# A minibinder against a putative DNA-binding transcriptional regulator

The binder covers a stretch of helices and loops on a putative DNA-binding transcriptional regulator from Enterobacteriaceae. This surface mixes aromatic and other hydrophobic side chains with polar and charged ones. All structures and binding effects described here are computed, and none has been measured.

Target sequence, possibly one domain of the protein: MGWQTRMLELRDKQLIGTNHYHQIRSTLFMMMEWDAEIRERIGVLNYIQQRTGISRSVIAEVLSALRKREYIQMNKGKLVSVTRLPDDY

Starting binder, 69 residues: SRRRFEEFLREIRAIVEAAARGEEPSVDDFRRIFARYGVRSDEALTHALALVPPGDQRVLSAIVKAFSA

Backbone model:
């Protein structure tokens, strides 16, 4: 329950647009296509920020929401795995 | 400095663009650029990787290998 509610809260506060979530989602999928050696060197938050231009605080909130639902796993700021990413919220 | 960092990124972009035209990316070319500008931070590495189309794994790998040397 918490994931969709949190994303709707962020939208209601005008902290994220629908396009922002889809940009973050797309970037996470692309990163999972890489060899692990590449993923292990890159901070997920920093890479998404450089690719998308979305603010660090918005990205951090989206990543936190995804982690709480176990849609993604992260270790020391690096992307470990993606179980699934919802199409919408 | 900001000017030197912008020059660093411009040199990286030139190799990335050459690779898009079909030239093979060279780990040594990236390594020379990292050495020339004294690039050693993960933040700078992330900026460089963000210039690469995310599907170009050969270029991404070359940059990572050059940085890790």
């Amino acid at each position: 329950m918490g994931w969709q509610t949190r994303m709707l809260e962020l939208r209601d506060k005008q902290l994220i647009g629908t396009n922002h979530y889809h940009q973050i989602r797309s970037t996470l999928f692309m990163m999972m296509e890489w060899d692990a050696e590449i993923r292990e060197r890159i901070g997920v938050l920093n890479y998404i920020q450089q690719r998308t231009g979305i603010s660090r605080s918005v990205i951090a909130e989206v990543l936190s929401a995804l982690r709480k639902r176990e849609y993604i796993q992260m270790n020391k700021g690096k992307l470990v795995s993606v179980t699934r990413l919802p199409d919408d919220y | 400095s900001r000017r030197r960092f912008e020059e660093f990124l411009r040199e990286i972009r030139a190799i990335v663009e050459a690779a898009a035209r079909g030239e093979e990316p060279s780990v040594d070319d990236f390594r020379r650029i990292f050495a020339r500008y004294g690039v050693r931070s993960d933040e700078a590495l992330t900026h460089a990787l963000a210039l690469v189309p995310p599907g170009d794994q050969r270029v991404l790998s070359a940059i990572v290998k050059a940085f890790s040397a």

The binder meets the target through its third and fourth helices and the loop between them. Each variant is made from the running best, initially the starting binder, and compared with it.

## S to D at position 68

Q: What does changing S to D at position 68, in the binder's fourth helix, do?

A: Predicted binding stays about the same. S68 only grazes the target's R41, whereas D68 forms a salt bridge with it. However, the binder's D42 loses its own bridge to R41, so one charge pair seems simply to replace another. The change is not kept.

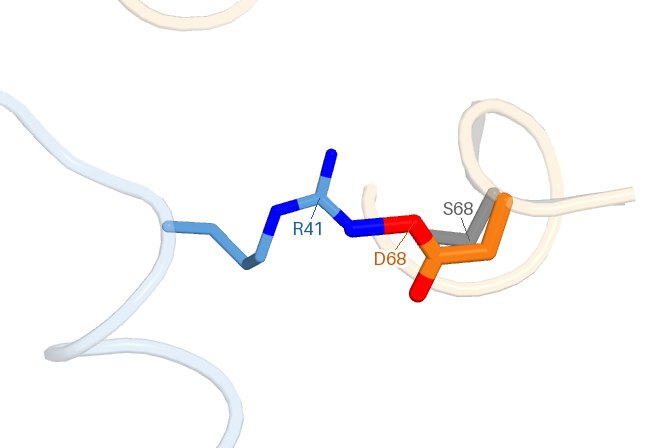
S to D at position 68 near the target's R41, with the old side chain gray, the new one orange and target residues blue. Only one of the repeated predictions is pictured each time, with dashes for its possible hydrogen bonds; the discussion ignores those that don't recur across predictions.

## Q to F at position 57

Q: How does the binder fare with Q to F at position 57, in the fourth helix?

A: It is predicted to bind more weakly. Q57 packs against the target's W34 and hydrogen-bonds to the backbone of D35. F57 rests on the target's E33 and W34, but its ring cannot supply that bond, which may explain the loss. Q57 stays.

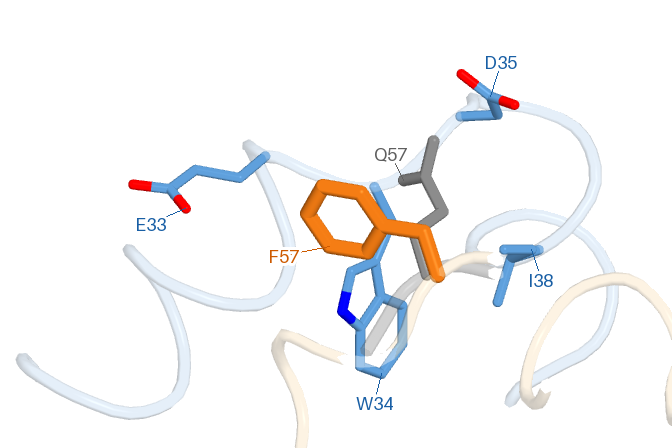
Q to F at position 57, with the target's E33, W34, D35 and I38.

## L to V at position 60

Q: What follows from L to V at position 60, in the same helix?

A: The prediction hardly moves. L60 lies against the target's W34 and I38, while the shorter V60 reaches only W34. The binder's P54 and Q57 lose hydrogen bonds, but its L45 and A50 gain packing on the target's I42 and Y47, perhaps compensating. L60 is retained.

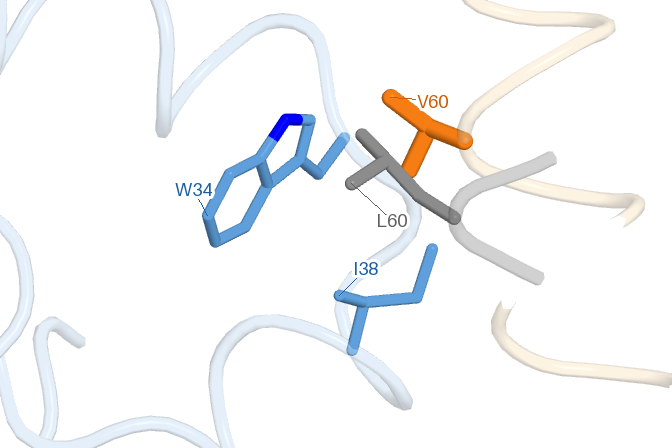
L to V at position 60, with the target's W34 and I38.

## H to A at position 47

Q: What about H to A at position 47, in the binder's third helix?

A: This variant is predicted to bind more tightly and becomes the running best. H47 packs against the target's Q50 and hydrogen-bonds to it, while A47 scarcely reaches it. The contacts do not explain the gain, though alanine's general preference for helices could contribute.

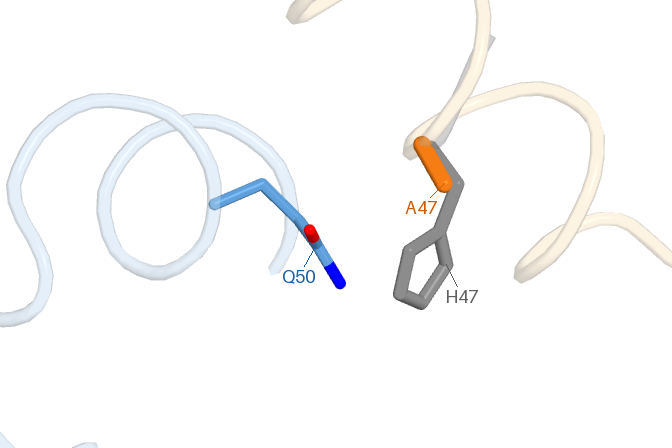
H to A at position 47, with the target's Q50.

## L to Y at position 60

Q: How does L to Y at position 60 compare?

A: Weaker binding is predicted, so it is dropped. Y60 keeps leucine's contact with the target's W34 and hydrogen-bonds to Y47 and R51, but gives up I38. The binder's P54 and Q57 also lose hydrogen bonds. Valine causes similar losses without a penalty, so the ring's bulk or polarity may be the added cost.

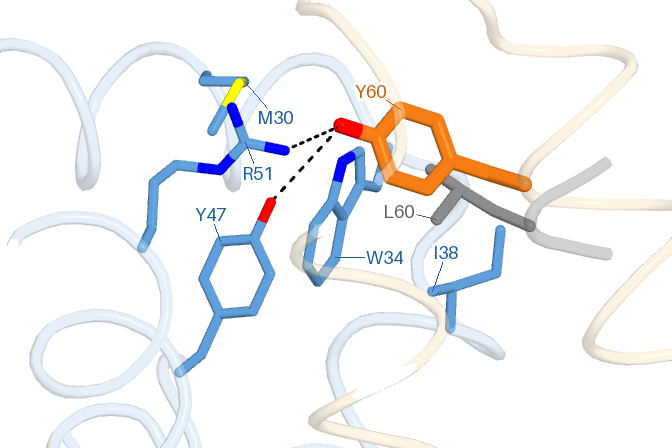
L to Y at position 60, with the target's M30, W34, I38, Y47 and R51.

## L to E at position 49

Q: What happens with L to E at position 49, in the third helix?

A: The variant is predicted to bind much more weakly and is discarded. L49 sits against the target's I42. With E49, no reliable bound arrangement emerges, so its contacts are unknown. Burying a charge against a hydrophobic surface is a likely cause.

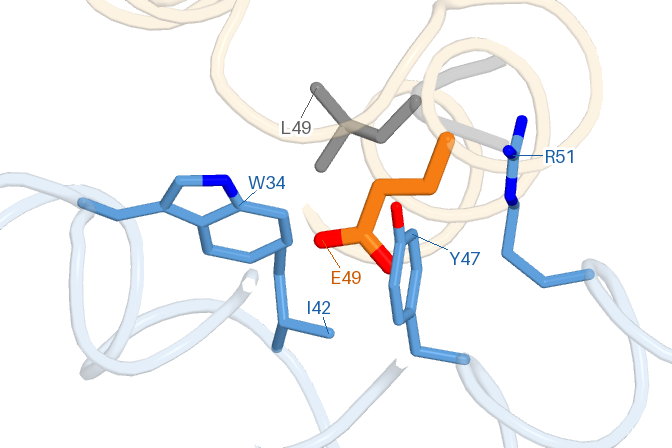
L to E at position 49, laid onto the earlier design's pose, with the target's W34, I42, Y47 and R51.

## L to V at position 49

Q: And L to V at position 49?

A: Tighter binding is predicted, making this the running best. V49 keeps leucine's contact with the target's I42 and adds Y47, while the binder's L45 also settles against I42. A shorter hydrophobic side chain may let the helix fit more snugly.

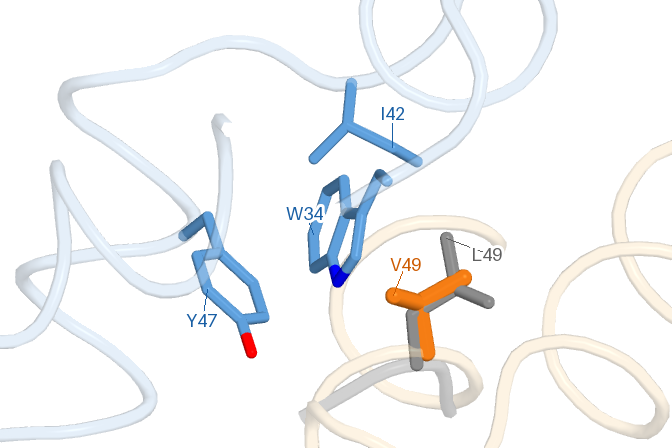
L to V at position 49, with the target's W34, I42 and Y47.

## P to G at position 54 and F to Y at position 67

Q: What comes of pairing P to G at position 54, in the loop, with F to Y at position 67, in the fourth helix?

A: The pair is predicted to bind more weakly and is set aside. P54 packs against the target's M30 and R51 and makes a backbone hydrogen bond to W34, whereas G54 only brushes M30 and R51. Y67 leans on the target's R41, which F67 now hardly touches. Losing proline's packing and rigidity is a plausible cause, but neither change is tested alone.

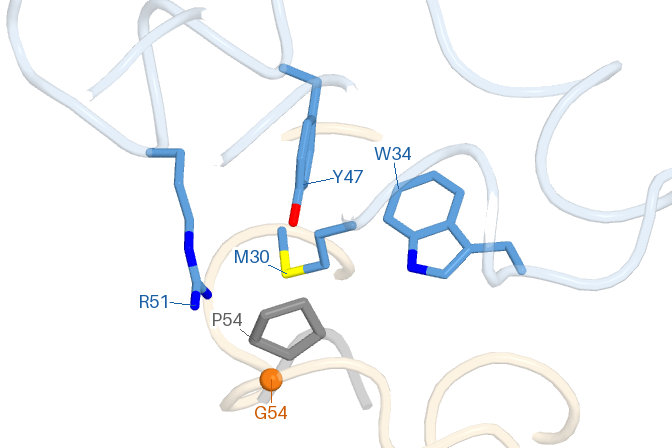
P to G at position 54, with the target's M30, W34, Y47 and R51.

## Q to G at position 57

Q: What is the effect of Q to G at position 57?

A: The binder is predicted to bind more weakly, so Q57 stays. In the running best, Q57 hydrogen-bonds to the backbone of the target's E33 and D35 and packs against W34. G57 makes no lasting contact. The binder's P54 also loses its bond to W34 and its L60 slips off I38, suggesting that glutamine steadies its neighbours.

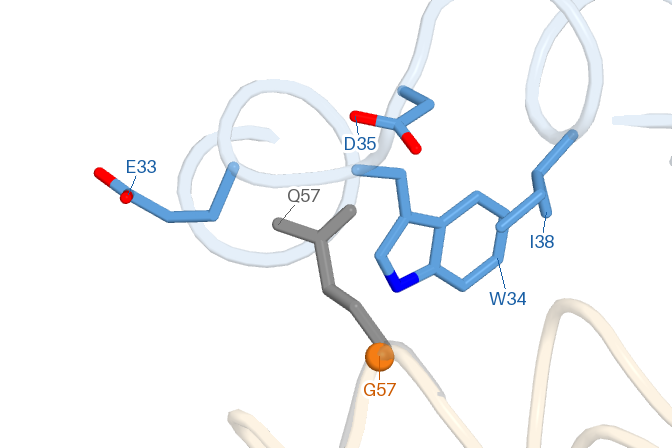
Q to G at position 57, with the target's E33, W34, D35 and I38.

## D to G at position 28

Q: Does D to G at position 28, in the binder's second helix, matter?

A: Predicted binding is essentially unchanged. Neither residue makes steady contact with the target, and D28 remains.

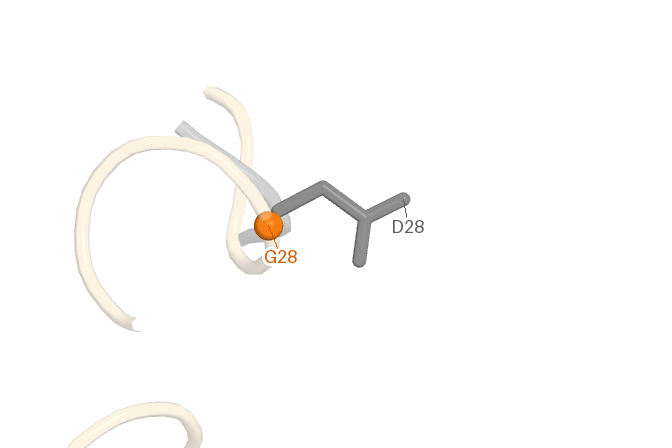
D to G at position 28, with no target residue close enough to draw.

## Q to S at position 57

Q: How does Q to S at position 57 turn out?

A: It is predicted to bind more weakly and is not adopted. S57 just grazes the target's I38, with neither glutamine's backbone bonds nor its packing on W34. Serine can donate a hydrogen bond but is probably too short to reach these partners.

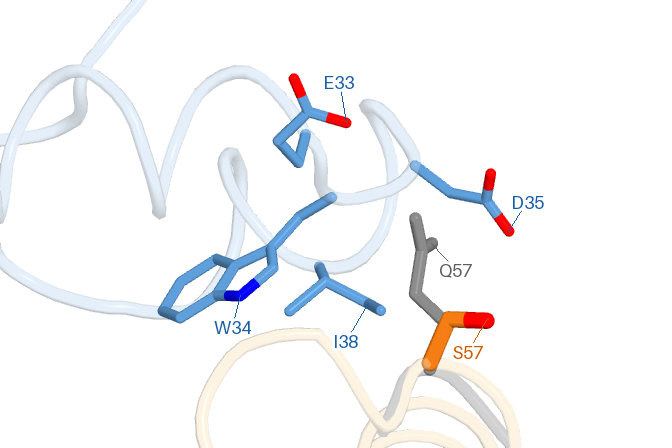
Q to S at position 57, with the target's E33, W34, D35 and I38.

## Q to D at position 57

Q: Where does Q to D at position 57 lead?

A: Much weaker binding is predicted, and Q57 again stays. D57 barely reaches the target's E33 and W34, and the binder's P54 loses its bond to W34. Like the other replacements, aspartate lacks glutamine's bonds to the target backbone. Its negative charge near the target's acidic E33 and D35 probably adds repulsion.

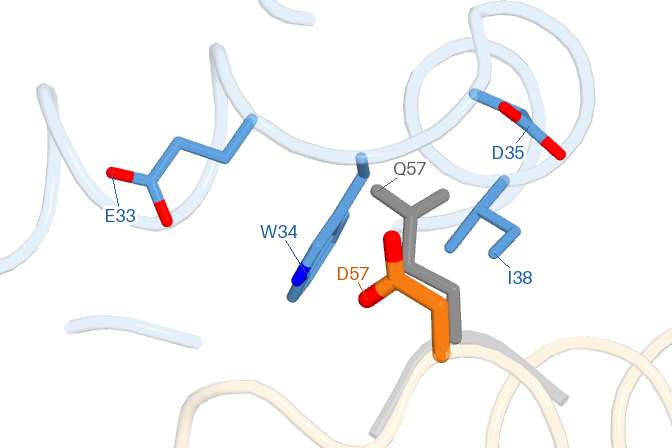
Q to D at position 57, with the target's E33, W34, D35 and I38.

## L to I at position 60 and V to I at position 64

Q: What do L to I at position 60 and V to I at position 64, a helical turn apart, do together?

A: The variant is predicted to bind more tightly and becomes the running best. I60 keeps leucine's contacts with the target's W34 and I38. I64 keeps valine's with I38 and R41 and also reaches I42, while the binder's Q57 gains packing on I38. The hydrophobic patch seems better filled, though the credit cannot be divided between the changes.

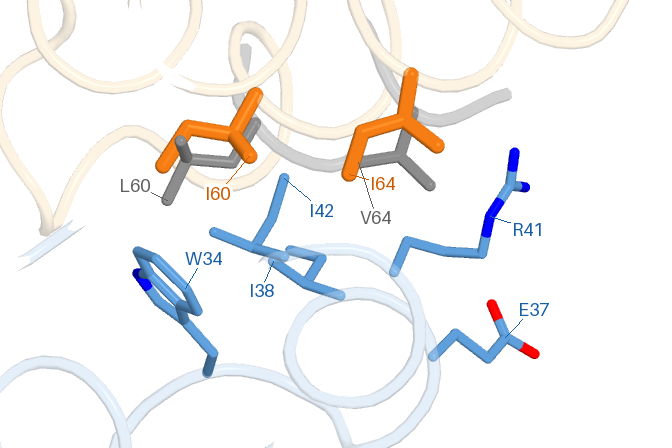
V to I at position 64 and L to I at position 60, with the target's W34, E37, I38, R41 and I42.

## I to V at position 33

Q: What results from I to V at position 33, in the binder's second helix?

A: The variant is predicted to bind about as tightly as before. Neither side chain holds a contact with the target, and I33 is retained.

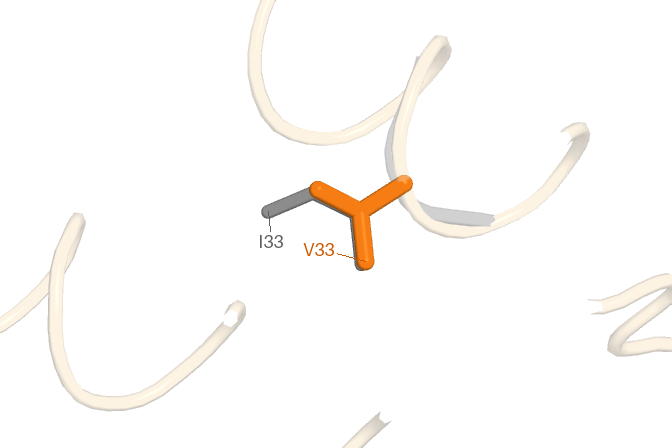
I to V at position 33, with no target residue close enough to draw.

## A to T at position 50 and F to I at position 67

Q: How do A to T at position 50, in the third helix, and F to I at position 67 fare together?

A: The combination is predicted to bind more weakly and is dropped. A50 nestles against the target's Y47, Q50 and R51, with a backbone hydrogen bond to R51. T50 loses both that bond and Y47, and the binder's I64 leaves the target's I42. Position 67 only skims the target's R41 either way. Crowding by threonine is plausible, but the changes are not separated.

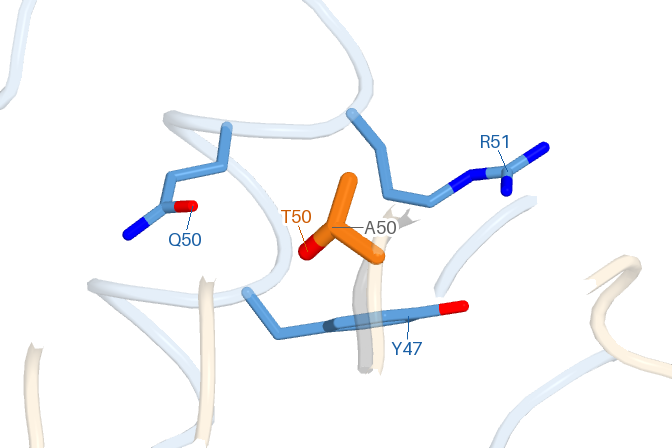
A to T at position 50, with the target's Y47, Q50 and R51.

## R to E at position 3 and R to A at position 10

Q: What about R to E at position 3 with R to A at position 10, both in the binder's first helix?

A: Little changes in predicted binding, despite the shift in charge. Neither position engages the target before or after, and both arginines stay.

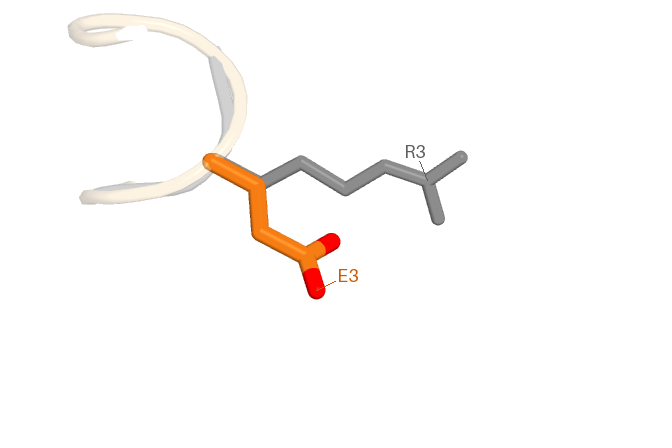
R to E at position 3, with no target residue close enough to draw.

## A to K at position 50

Q: What does A to K at position 50 do?

A: This variant is predicted to bind much more weakly, so A50 remains. Like threonine, K50 touches the target's Q50 and R51 but loses Y47 and the backbone bond. A larger side chain probably prevents close approach, and lysine may also repel R51.

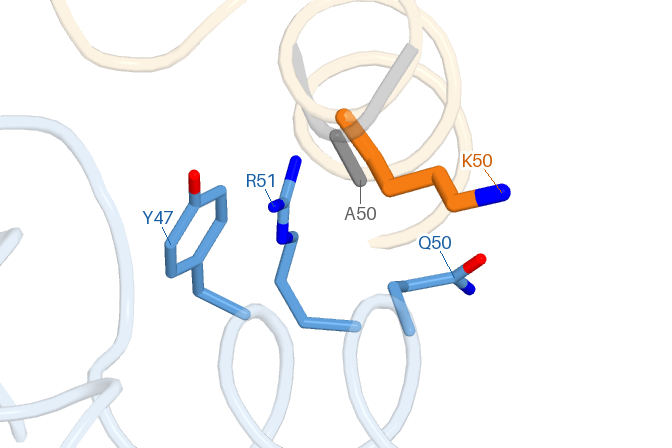
A to K at position 50, with the target's Y47, Q50 and R51.

## E to A at position 7

Q: How does E to A at position 7, in the first helix, compare?

A: Predicted binding is about level. Neither residue has a stable contact with the target, and E7 is kept.

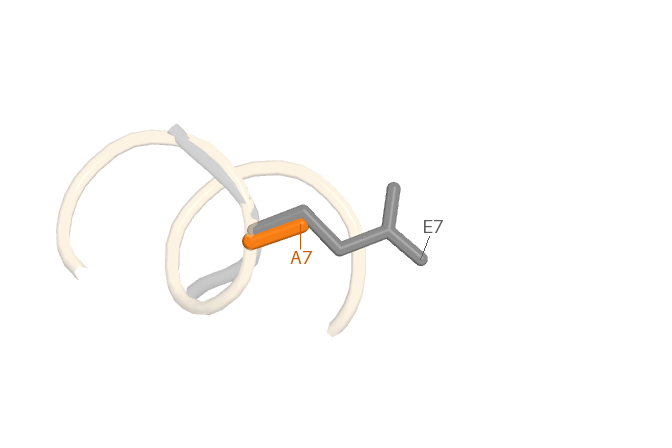
E to A at position 7, with no target residue close enough to draw.

## The final design

The overall best carries H to A at position 47, L to V at position 49, L to I at position 60 and V to I at position 64. It is predicted to bind much more tightly than the starting binder, and its interface is modelled with confidence.

Final sequence: SRRRFEEFLREIRAIVEAAARGEEPSVDDFRRIFARYGVRSDEALTAAVALVPPGDQRVISAIIKAFSA

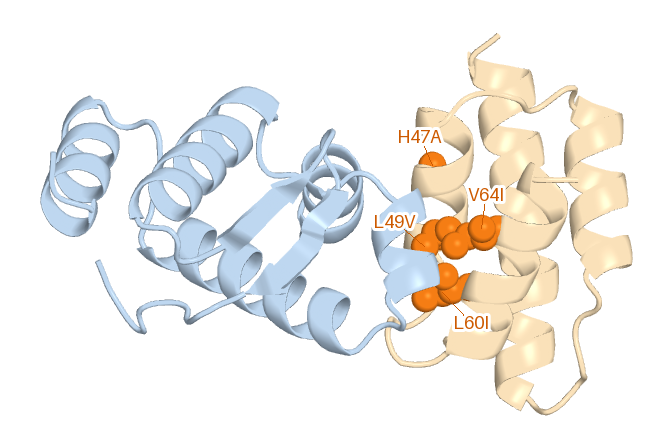
The final complex, with the target pale blue, the binder pale orange and side chains that differ from the start as orange spheres.

## What this target wants from a binder

The predictions favor compact hydrophobic side chains over the target's W34, I38, I42 and Y47: valine at binder position 49 and isoleucines, tested together, at 60 and 64. The binder's L45 and T46 extend this packing. Glutamine is preferred at 57, where it bonds to the backbone of the target's E33 and D35. Alanine is favored at 50, close against the target's Y47, Q50 and R51, and over histidine at 47. Proline at 54, resting on the target's M30 and R51, appears worth keeping, though it is only replaced as part of a pair.

The predictions most strongly disfavor negative charge at binder positions 49 and 57 and lysine at 50. They also count against tyrosine at 60 and phenylalanine, glycine or serine at 57. Aspartate at 68 and the changes tried in the first two helices bring no predicted gain.